# Substitutions in a nanobody designed against a Bacteroidota HPt domain

The starting design is a nanobody modelled against helices of an HPt domain-containing protein from Bacteroidota. All structures and effects here are model predictions, not measurements, and real binding may differ.

Target: MEQPNLNYIKELSGGDAGFEKKLIGVVQTELPQEIAEYEGNMNDSAFAKAAENVHKIKHKLGIVGLEKGYELAIAYEDELKEGKSTLKEEFDSILTAVIHFIKDL

Starting design: QVKLEESGGGLVQAGGSLRLSCAASGSISLISVYGWFRQAPGKEREFVADIWIFRGSTYYADSVKGRFTIYRDNYKNTVYLQMNSLKPEDTAVYYCNADDLLESVEYWGQGTQVTVSS

Computed backbone of the complex, before any changes:
Amino acid sequence: MEQPNLNYIKELSGGDAGFEKKLIGVVQTELPQEIAEYEGNMNDSAFAKAAENVHKIKHKLGIVGLEKGYELAIAYEDELKEGKSTLKEEFDSILTAVIHFIKDL
Amino acid sequence: QVKLEESGGGLVQAGGSLRLSCAASGSISLISVYGWFRQAPGKEREFVADIWIFRGSTYYADSVKGRFTIYRDNYKNTVYLQMNSLKPEDTAVYYCNADDLLESVEYWGQGTQVTVSS
């Protein structure tokens, strides 16, 4: 099972600690807000709005190294636009792992 | 600050091929992902493919896997979508998209029409 990690961020930053810190900060600031909006929209069965949230969240998943999570999120975003939520449990478990990961940074 | 210009659309018969181009200019050093989305009349815009610039990782919608290939030319700051074995259901306006790593800003091109006749 893949785990969130900083490998992509560190490689992109190339040893520039300031740049690395900026990238981590963007994820730490934005991802919890995007997840909260996603959860609110899912609670309201507003699947089209939730798909917009998933669109933004998936790029954060890619940044923290979740390549399979990114693929799942592509499919999940599309099914939400069609009114389906069959990937919800798997997607939510990824979000739980990522939130725990970014809090420990 | 980022400008995306699509080209390469047109009319093609089913089974044919087209190559779309997206030329990027401006403040592109922080762009992490370039992608293609498409929108058919009366439908929502849908993901087609994207490419992550640093590692070159590519992702495809299931409906285009094996038929479409996304790639880039580092010289020209241009991303391409090679579309083979085209079907009438591929008819749509295709949009180039870019995502800014630090500001979470998305940029969109104006779109290029692809029409596949049977």

Numbering is sequential along each chain, and residues belong to the binder unless marked as the target's. CDR1 touches target Phe19, CDR2 spans target Tyr8 to Glu11 and Tyr70 to Ile74, and CDR3 lies over target Leu23, His55 and His59. Framework residues reach target Ile74 and Lys81. Each mutant is built on, and compared with, the current lead, initially this design.

Mutant 1. p.Leu101Phe changes a CDR3 residue touching target Leu12, Leu23 and Ile63. Predicted affinity shows a gain, and the mutant becomes the lead. Phe101 meets target Leu23, Val26, Val27, Lys60 and Ile63, so the larger ring may cover this mostly nonpolar patch better.

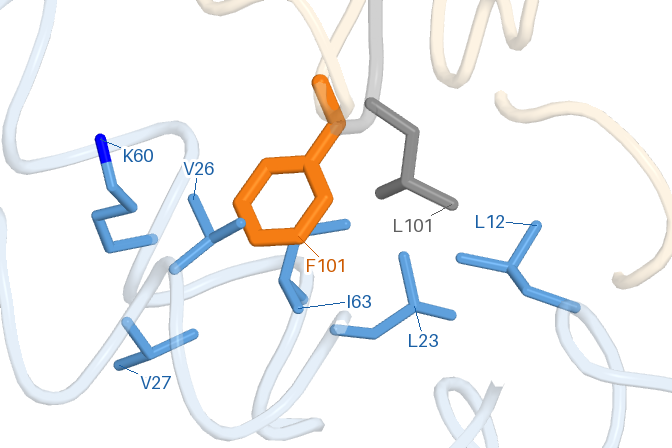
p.Leu101Phe with target Leu12, Leu23, Val26, Val27, Lys60 and Ile63 (old side chain gray, new orange, target blue). In every panel, a dashed line is a polar contact in that particular model; the discussion ignores those that don't recur across predictions.

Mutant 2. p.Trp52Ser/p.Phe101Gln replaces that ring and a CDR2 tryptophan lying against target Tyr8, His59, Gly62, Ile63 and Tyr70. According to the model, the pair likely diminishes binding greatly. No reliable pose emerges. Losing so much aromatic surface is a plausible cause, though neither substitution is isolated.

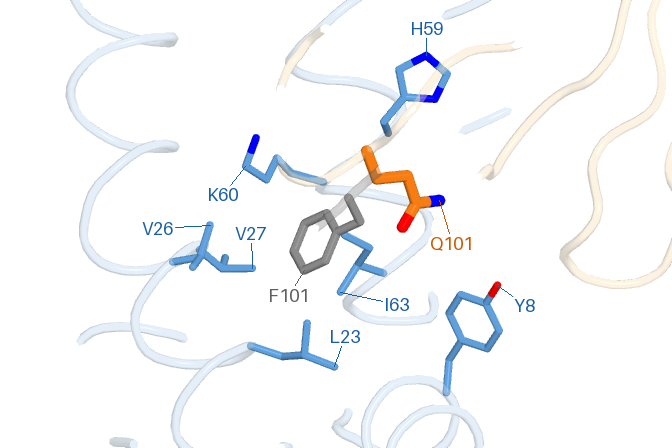
p.Phe101Gln with target Tyr8, Leu23, Val26, Val27, His59, Lys60 and Ile63.

Mutant 3. p.Glu106Ser alters a CDR3 residue that rests on and hydrogen-bonds to target His55. With it in place, the binder is predicted to underperform the current lead. Serine keeps the bond but not the packing, suggesting that the histidine prefers a larger or acidic partner.

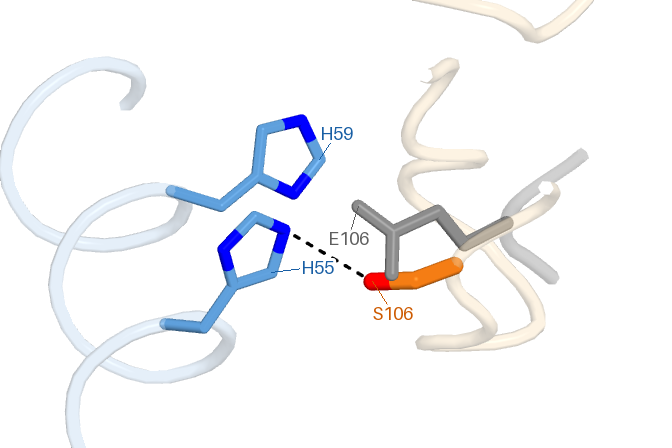
p.Glu106Ser with target His55 and His59.

Mutant 4. p.Asp99Tyr replaces a CDR3 residue that touches and hydrogen-bonds to target His59. Its computed affinity comes out ahead, making it the lead. Tyr99 lies against the histidine without the bond; contact between rings may be worth more here.

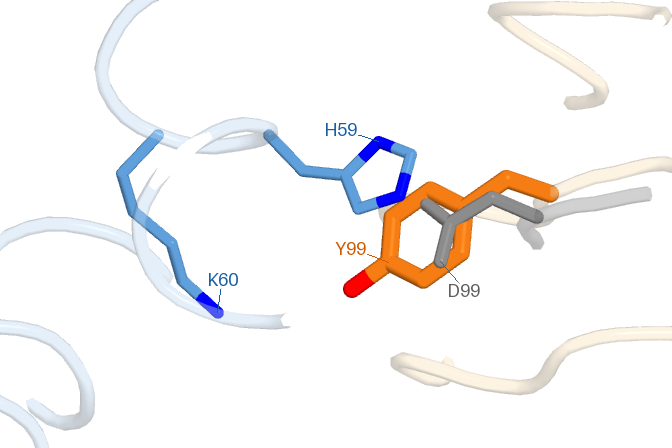
p.Asp99Tyr with target His59 and Lys60.

Mutant 5. p.Leu30Ile/p.Tyr99Asp changes the residues touching target Phe19 and His59, respectively. All told, it is expected to bind more weakly. Asp99 regains its hydrogen bond, while Ile30 has no stable contact. Reversing the previous gain could explain the drop, so the isoleucine's share is unclear.

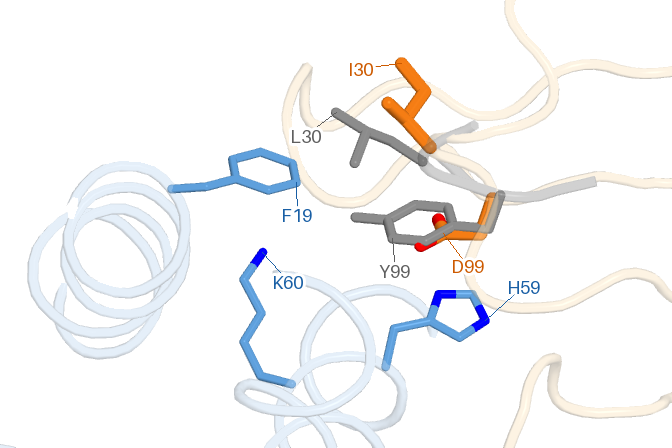
p.Leu30Ile/p.Tyr99Asp with target Phe19, His59 and Lys60.

Mutant 6. p.Tyr59Arg/p.Phe101Lys removes one ring from target Glu67, Tyr70, Glu71 and Ile74, and another from target Val26, Val27, His59, Lys60 and Ile63. The pair is predicted to be strongly detrimental, and no dependable pose is found. A positive charge near target Lys60 may be unfavorable, but the substitutions are not separated.

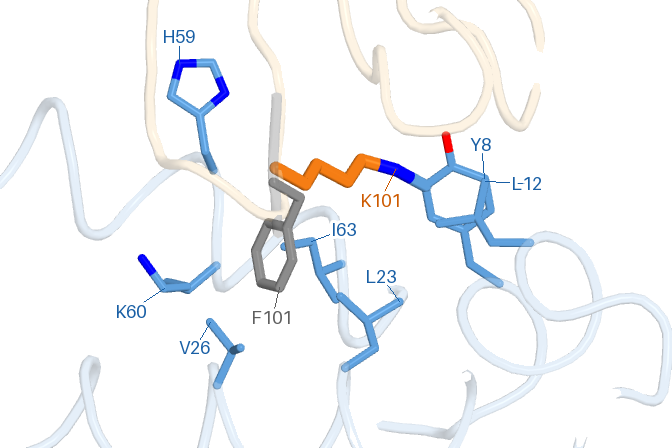
p.Phe101Lys with target Tyr8, Leu12, Leu23, Val26, His59, Lys60 and Ile63.

Mutant 7. In p.Ser32Asn/p.Phe54Leu, the original serine makes a backbone hydrogen bond with target Tyr8, and the phenylalanine touches target Glu11 and Leu12. Predicted affinity rises, and both substitutions carry forward. These contacts persist and Asn32 also reaches target Leu12, perhaps giving a closer fit, though either change could be responsible.

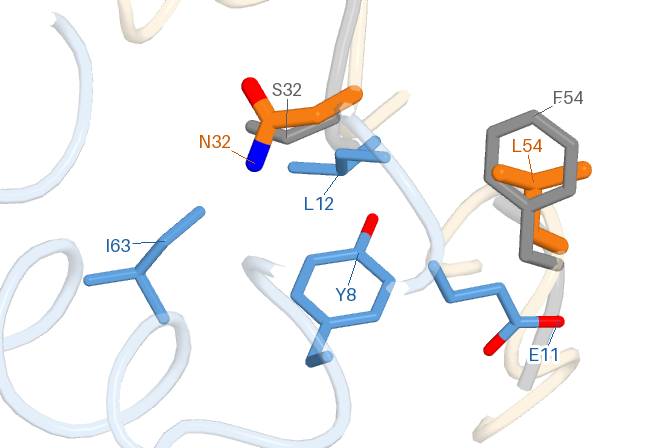
p.Ser32Asn/p.Phe54Leu with target Tyr8, Glu11, Leu12 and Ile63.

Mutant 8. p.Phe101Tyr/p.Leu102Trp enlarges neighbors that contact target Val26, Val27, Lys60 and Ile63, and target Phe19, Lys22 and Leu23, respectively. The model indicates little effect on binding, and the lead stands. Tyr101 shifts to target Leu12, Phe19 and Leu23, while Trp102 retains target Phe19 and Lys22, apparently an even exchange of nonpolar contact.

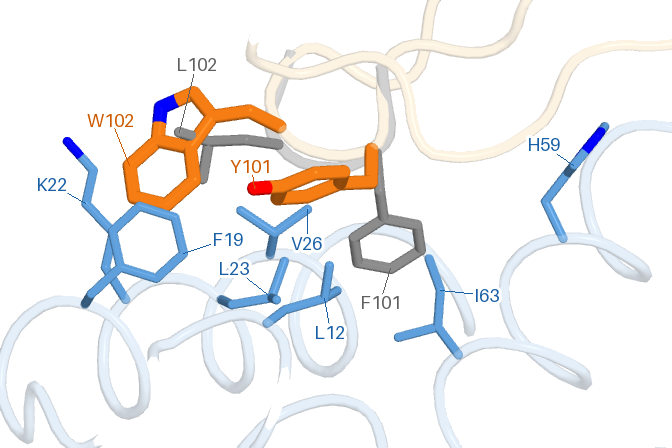
p.Phe101Tyr/p.Leu102Trp with target Leu12, Phe19, Lys22, Leu23, Val26, His59 and Ile63.

Mutant 9. p.Leu30Trp/p.Trp52Tyr changes the leucine beside target Phe19 and the tryptophan against target Tyr8, Gly62, Ile63 and Tyr70. The binder is predicted to fall short of the current lead. Trp30 still meets target Phe19, but Tyr52 misses target Ile63 and Phe101 shifts. The smaller ring may fill its site less well, although Trp30 could also contribute.

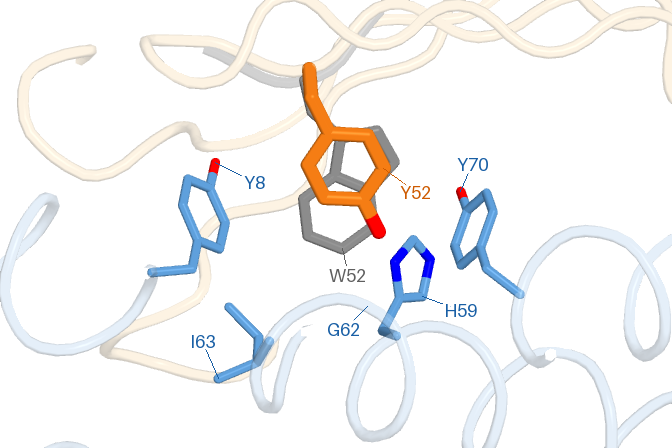
p.Trp52Tyr with target Tyr8, His59, Gly62, Ile63 and Tyr70.

Mutant 10. p.Tyr99Asp/p.Phe101Leu restores the starting residues in place of the rings on target His59 and on target Val26, Val27, Lys60 and Ile63. Modelled affinity comes out far behind. Asp99 hydrogen-bonds to the histidine again, while Leu101 touches only target Ile63. The result is consistent with undoing both earlier gains.

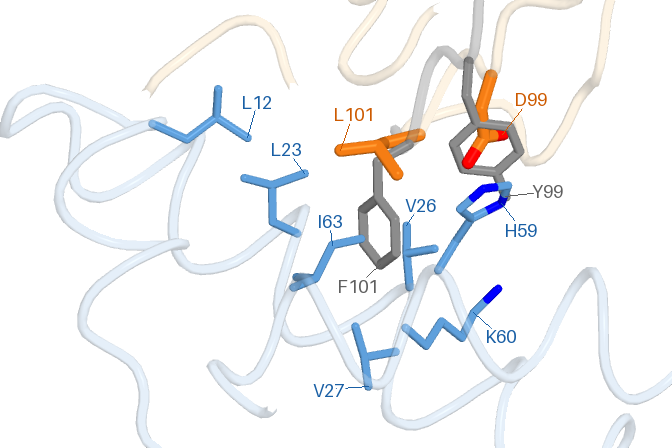
p.Tyr99Asp/p.Phe101Leu with target Leu12, Leu23, Val26, Val27, His59, Lys60 and Ile63.

Mutant 11. p.Tyr59Asn/p.Ser104Asn replaces the ring across target Glu67, Tyr70, Glu71 and Ile74, and a serine hydrogen-bonded to target Glu30. Overall, the mutant is expected to bind more weakly. Asn104 adds a bond to target Lys60, but Asn59 loses both glutamates. The shorter reach at 59 may outweigh the added bond.

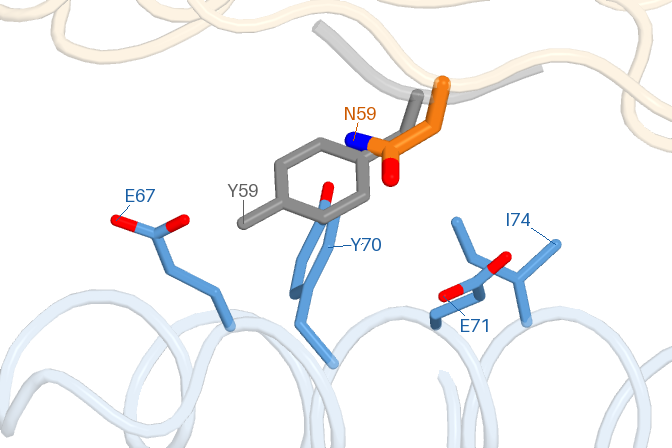
p.Tyr59Asn with target Glu67, Tyr70, Glu71 and Ile74.

Mutant 12. p.Ile53Leu/p.Tyr99Trp alters a residue whose backbone bonds to target Tyr8 and the ring on target His59. The pair is predicted to be neutral and is not retained. The backbone bond survives, and Trp99 touches target Lys56 as well as His59, suggesting that either aromatic serves.

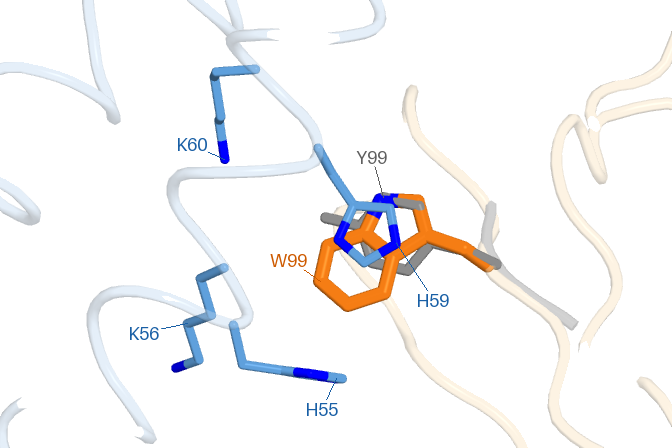
p.Tyr99Trp with target His55, Lys56, His59 and Lys60.

Mutant 13. p.Ser57Asn/p.Glu106Asp changes the hydrogen-bond partners of target Glu67 and His55, respectively. Predicted affinity improves, and this becomes the lead. Both bonds remain, as does packing at 106. Elsewhere, Arg55 forms a salt bridge with target Glu11 and the Phe47 backbone bonds to target Asp78, while backbone bonds to target Tyr8 disappear. The local contacts do not explain the gain.

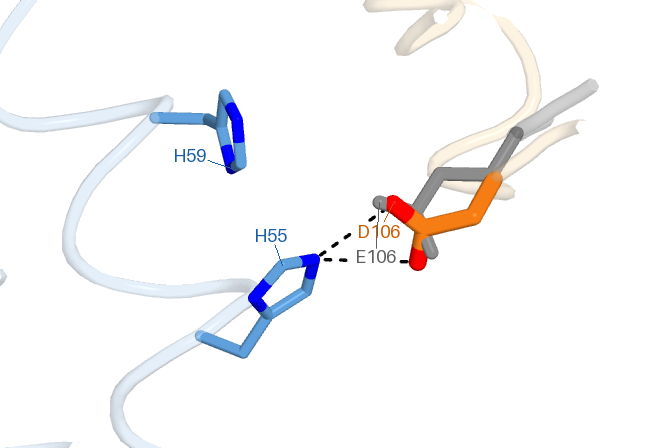
p.Glu106Asp with target His55 and His59.

Mutant 14. p.Tyr59Arg/p.Asp106Glu replaces the ring on target Tyr70, Glu71 and Ile74 and lengthens the acid at target His55. The model suggests essentially unchanged binding, so the lead stays. Glu106 holds the histidine, and Arg59 loses target Ile74 but forms a salt bridge with target Glu71, which may compensate. This points toward Lys101 as the problem in mutant 6, albeit in a different background.

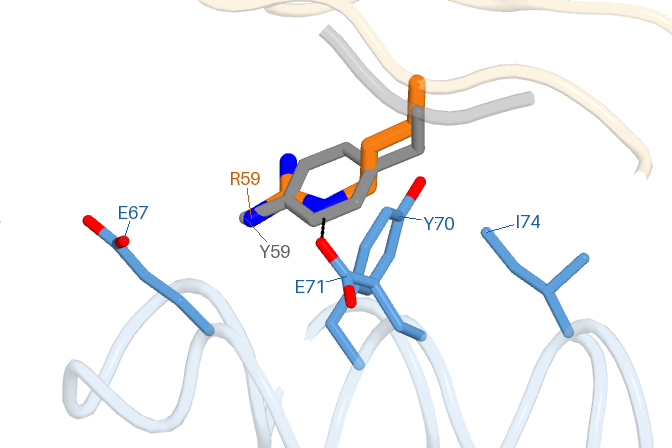
p.Tyr59Arg with target Glu67, Tyr70, Glu71 and Ile74.

Mutant 15. p.Leu54Ile/p.Phe101Asp changes the leucine on target Tyr8, Glu11 and Leu12 and the ring now touching target Leu12, His59 and Ile63. The binder is predicted to match the current lead, which is kept. Ile54 preserves its contacts, whereas Asp101 retains only target Ile63. The contacts leave this tolerance unexplained, though nearby target Lys60 might accommodate an acid.

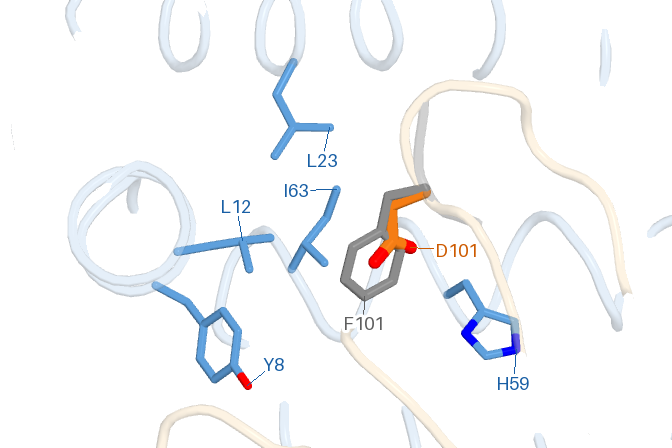
p.Phe101Asp with target Tyr8, Leu12, Leu23, His59 and Ile63.

Mutant 16. p.Leu54Val/p.Arg55Asn shortens that same leucine and an arginine that touches target Tyr8 and pairs with target Glu11. Computed affinity comes out even, leaving the lead unchanged. Val54 keeps the leucine's partners and Asn55 stays on target Tyr8, so the lost salt bridge appears dispensable.

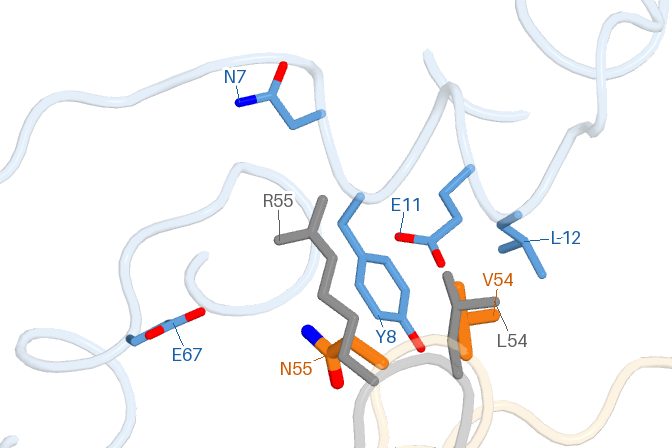
p.Leu54Val/p.Arg55Asn with target Asn7, Tyr8, Glu11, Leu12 and Glu67.

The best design is mutant 13, carrying p.Ser32Asn/p.Phe54Leu/p.Ser57Asn/p.Asp99Tyr/p.Leu101Phe/p.Glu106Asp. It has a confidently modelled interface and is predicted to bind far better than the start.

Final design: QVKLEESGGGLVQAGGSLRLSCAASGSISLINVYGWFRQAPGKEREFVADIWILRGNTYYADSVKGRFTIYRDNYKNTVYLQMNSLKPEDTAVYYCNAYDFLESVDYWGQGTQVTVSS

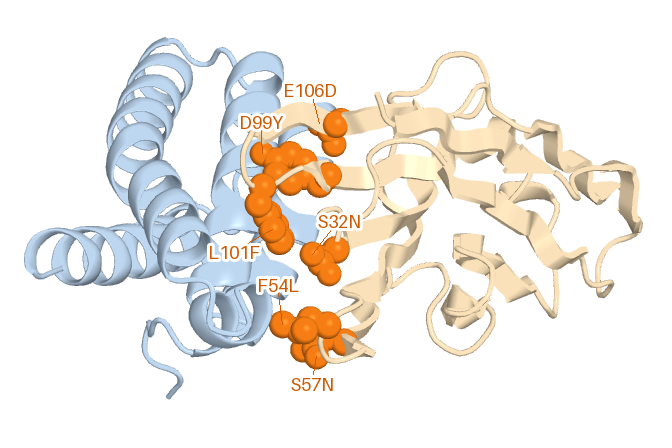
The final complex, with the target pale blue, the binder pale orange and side chains that differ from the start as orange spheres.

The predictions favor an aromatic at binder position 99 against target His59 and phenylalanine at 101 near target Ile63, the substitutions shown to help on their own. Position 101 is not strictly aromatic, since aspartate is tolerated in one later background. They also favor keeping Trp52 among target Tyr8, Gly62, Ile63 and Tyr70, with Leu30 and Leu102 at target Phe19. Target His55 suits an acid at 106, target Glu67 a hydrogen-bonding residue at 57, and target Tyr70 and Glu71 a tyrosine or arginine at 59. Beside target Leu12, Asn32 fits, and leucine, isoleucine or valine serves at 54. The predictions disfavor serine at 106 and aspartate at 99. On evidence from paired substitutions only, they also discourage smaller residues at 52, asparagine at 59, and lysine or glutamine at 101.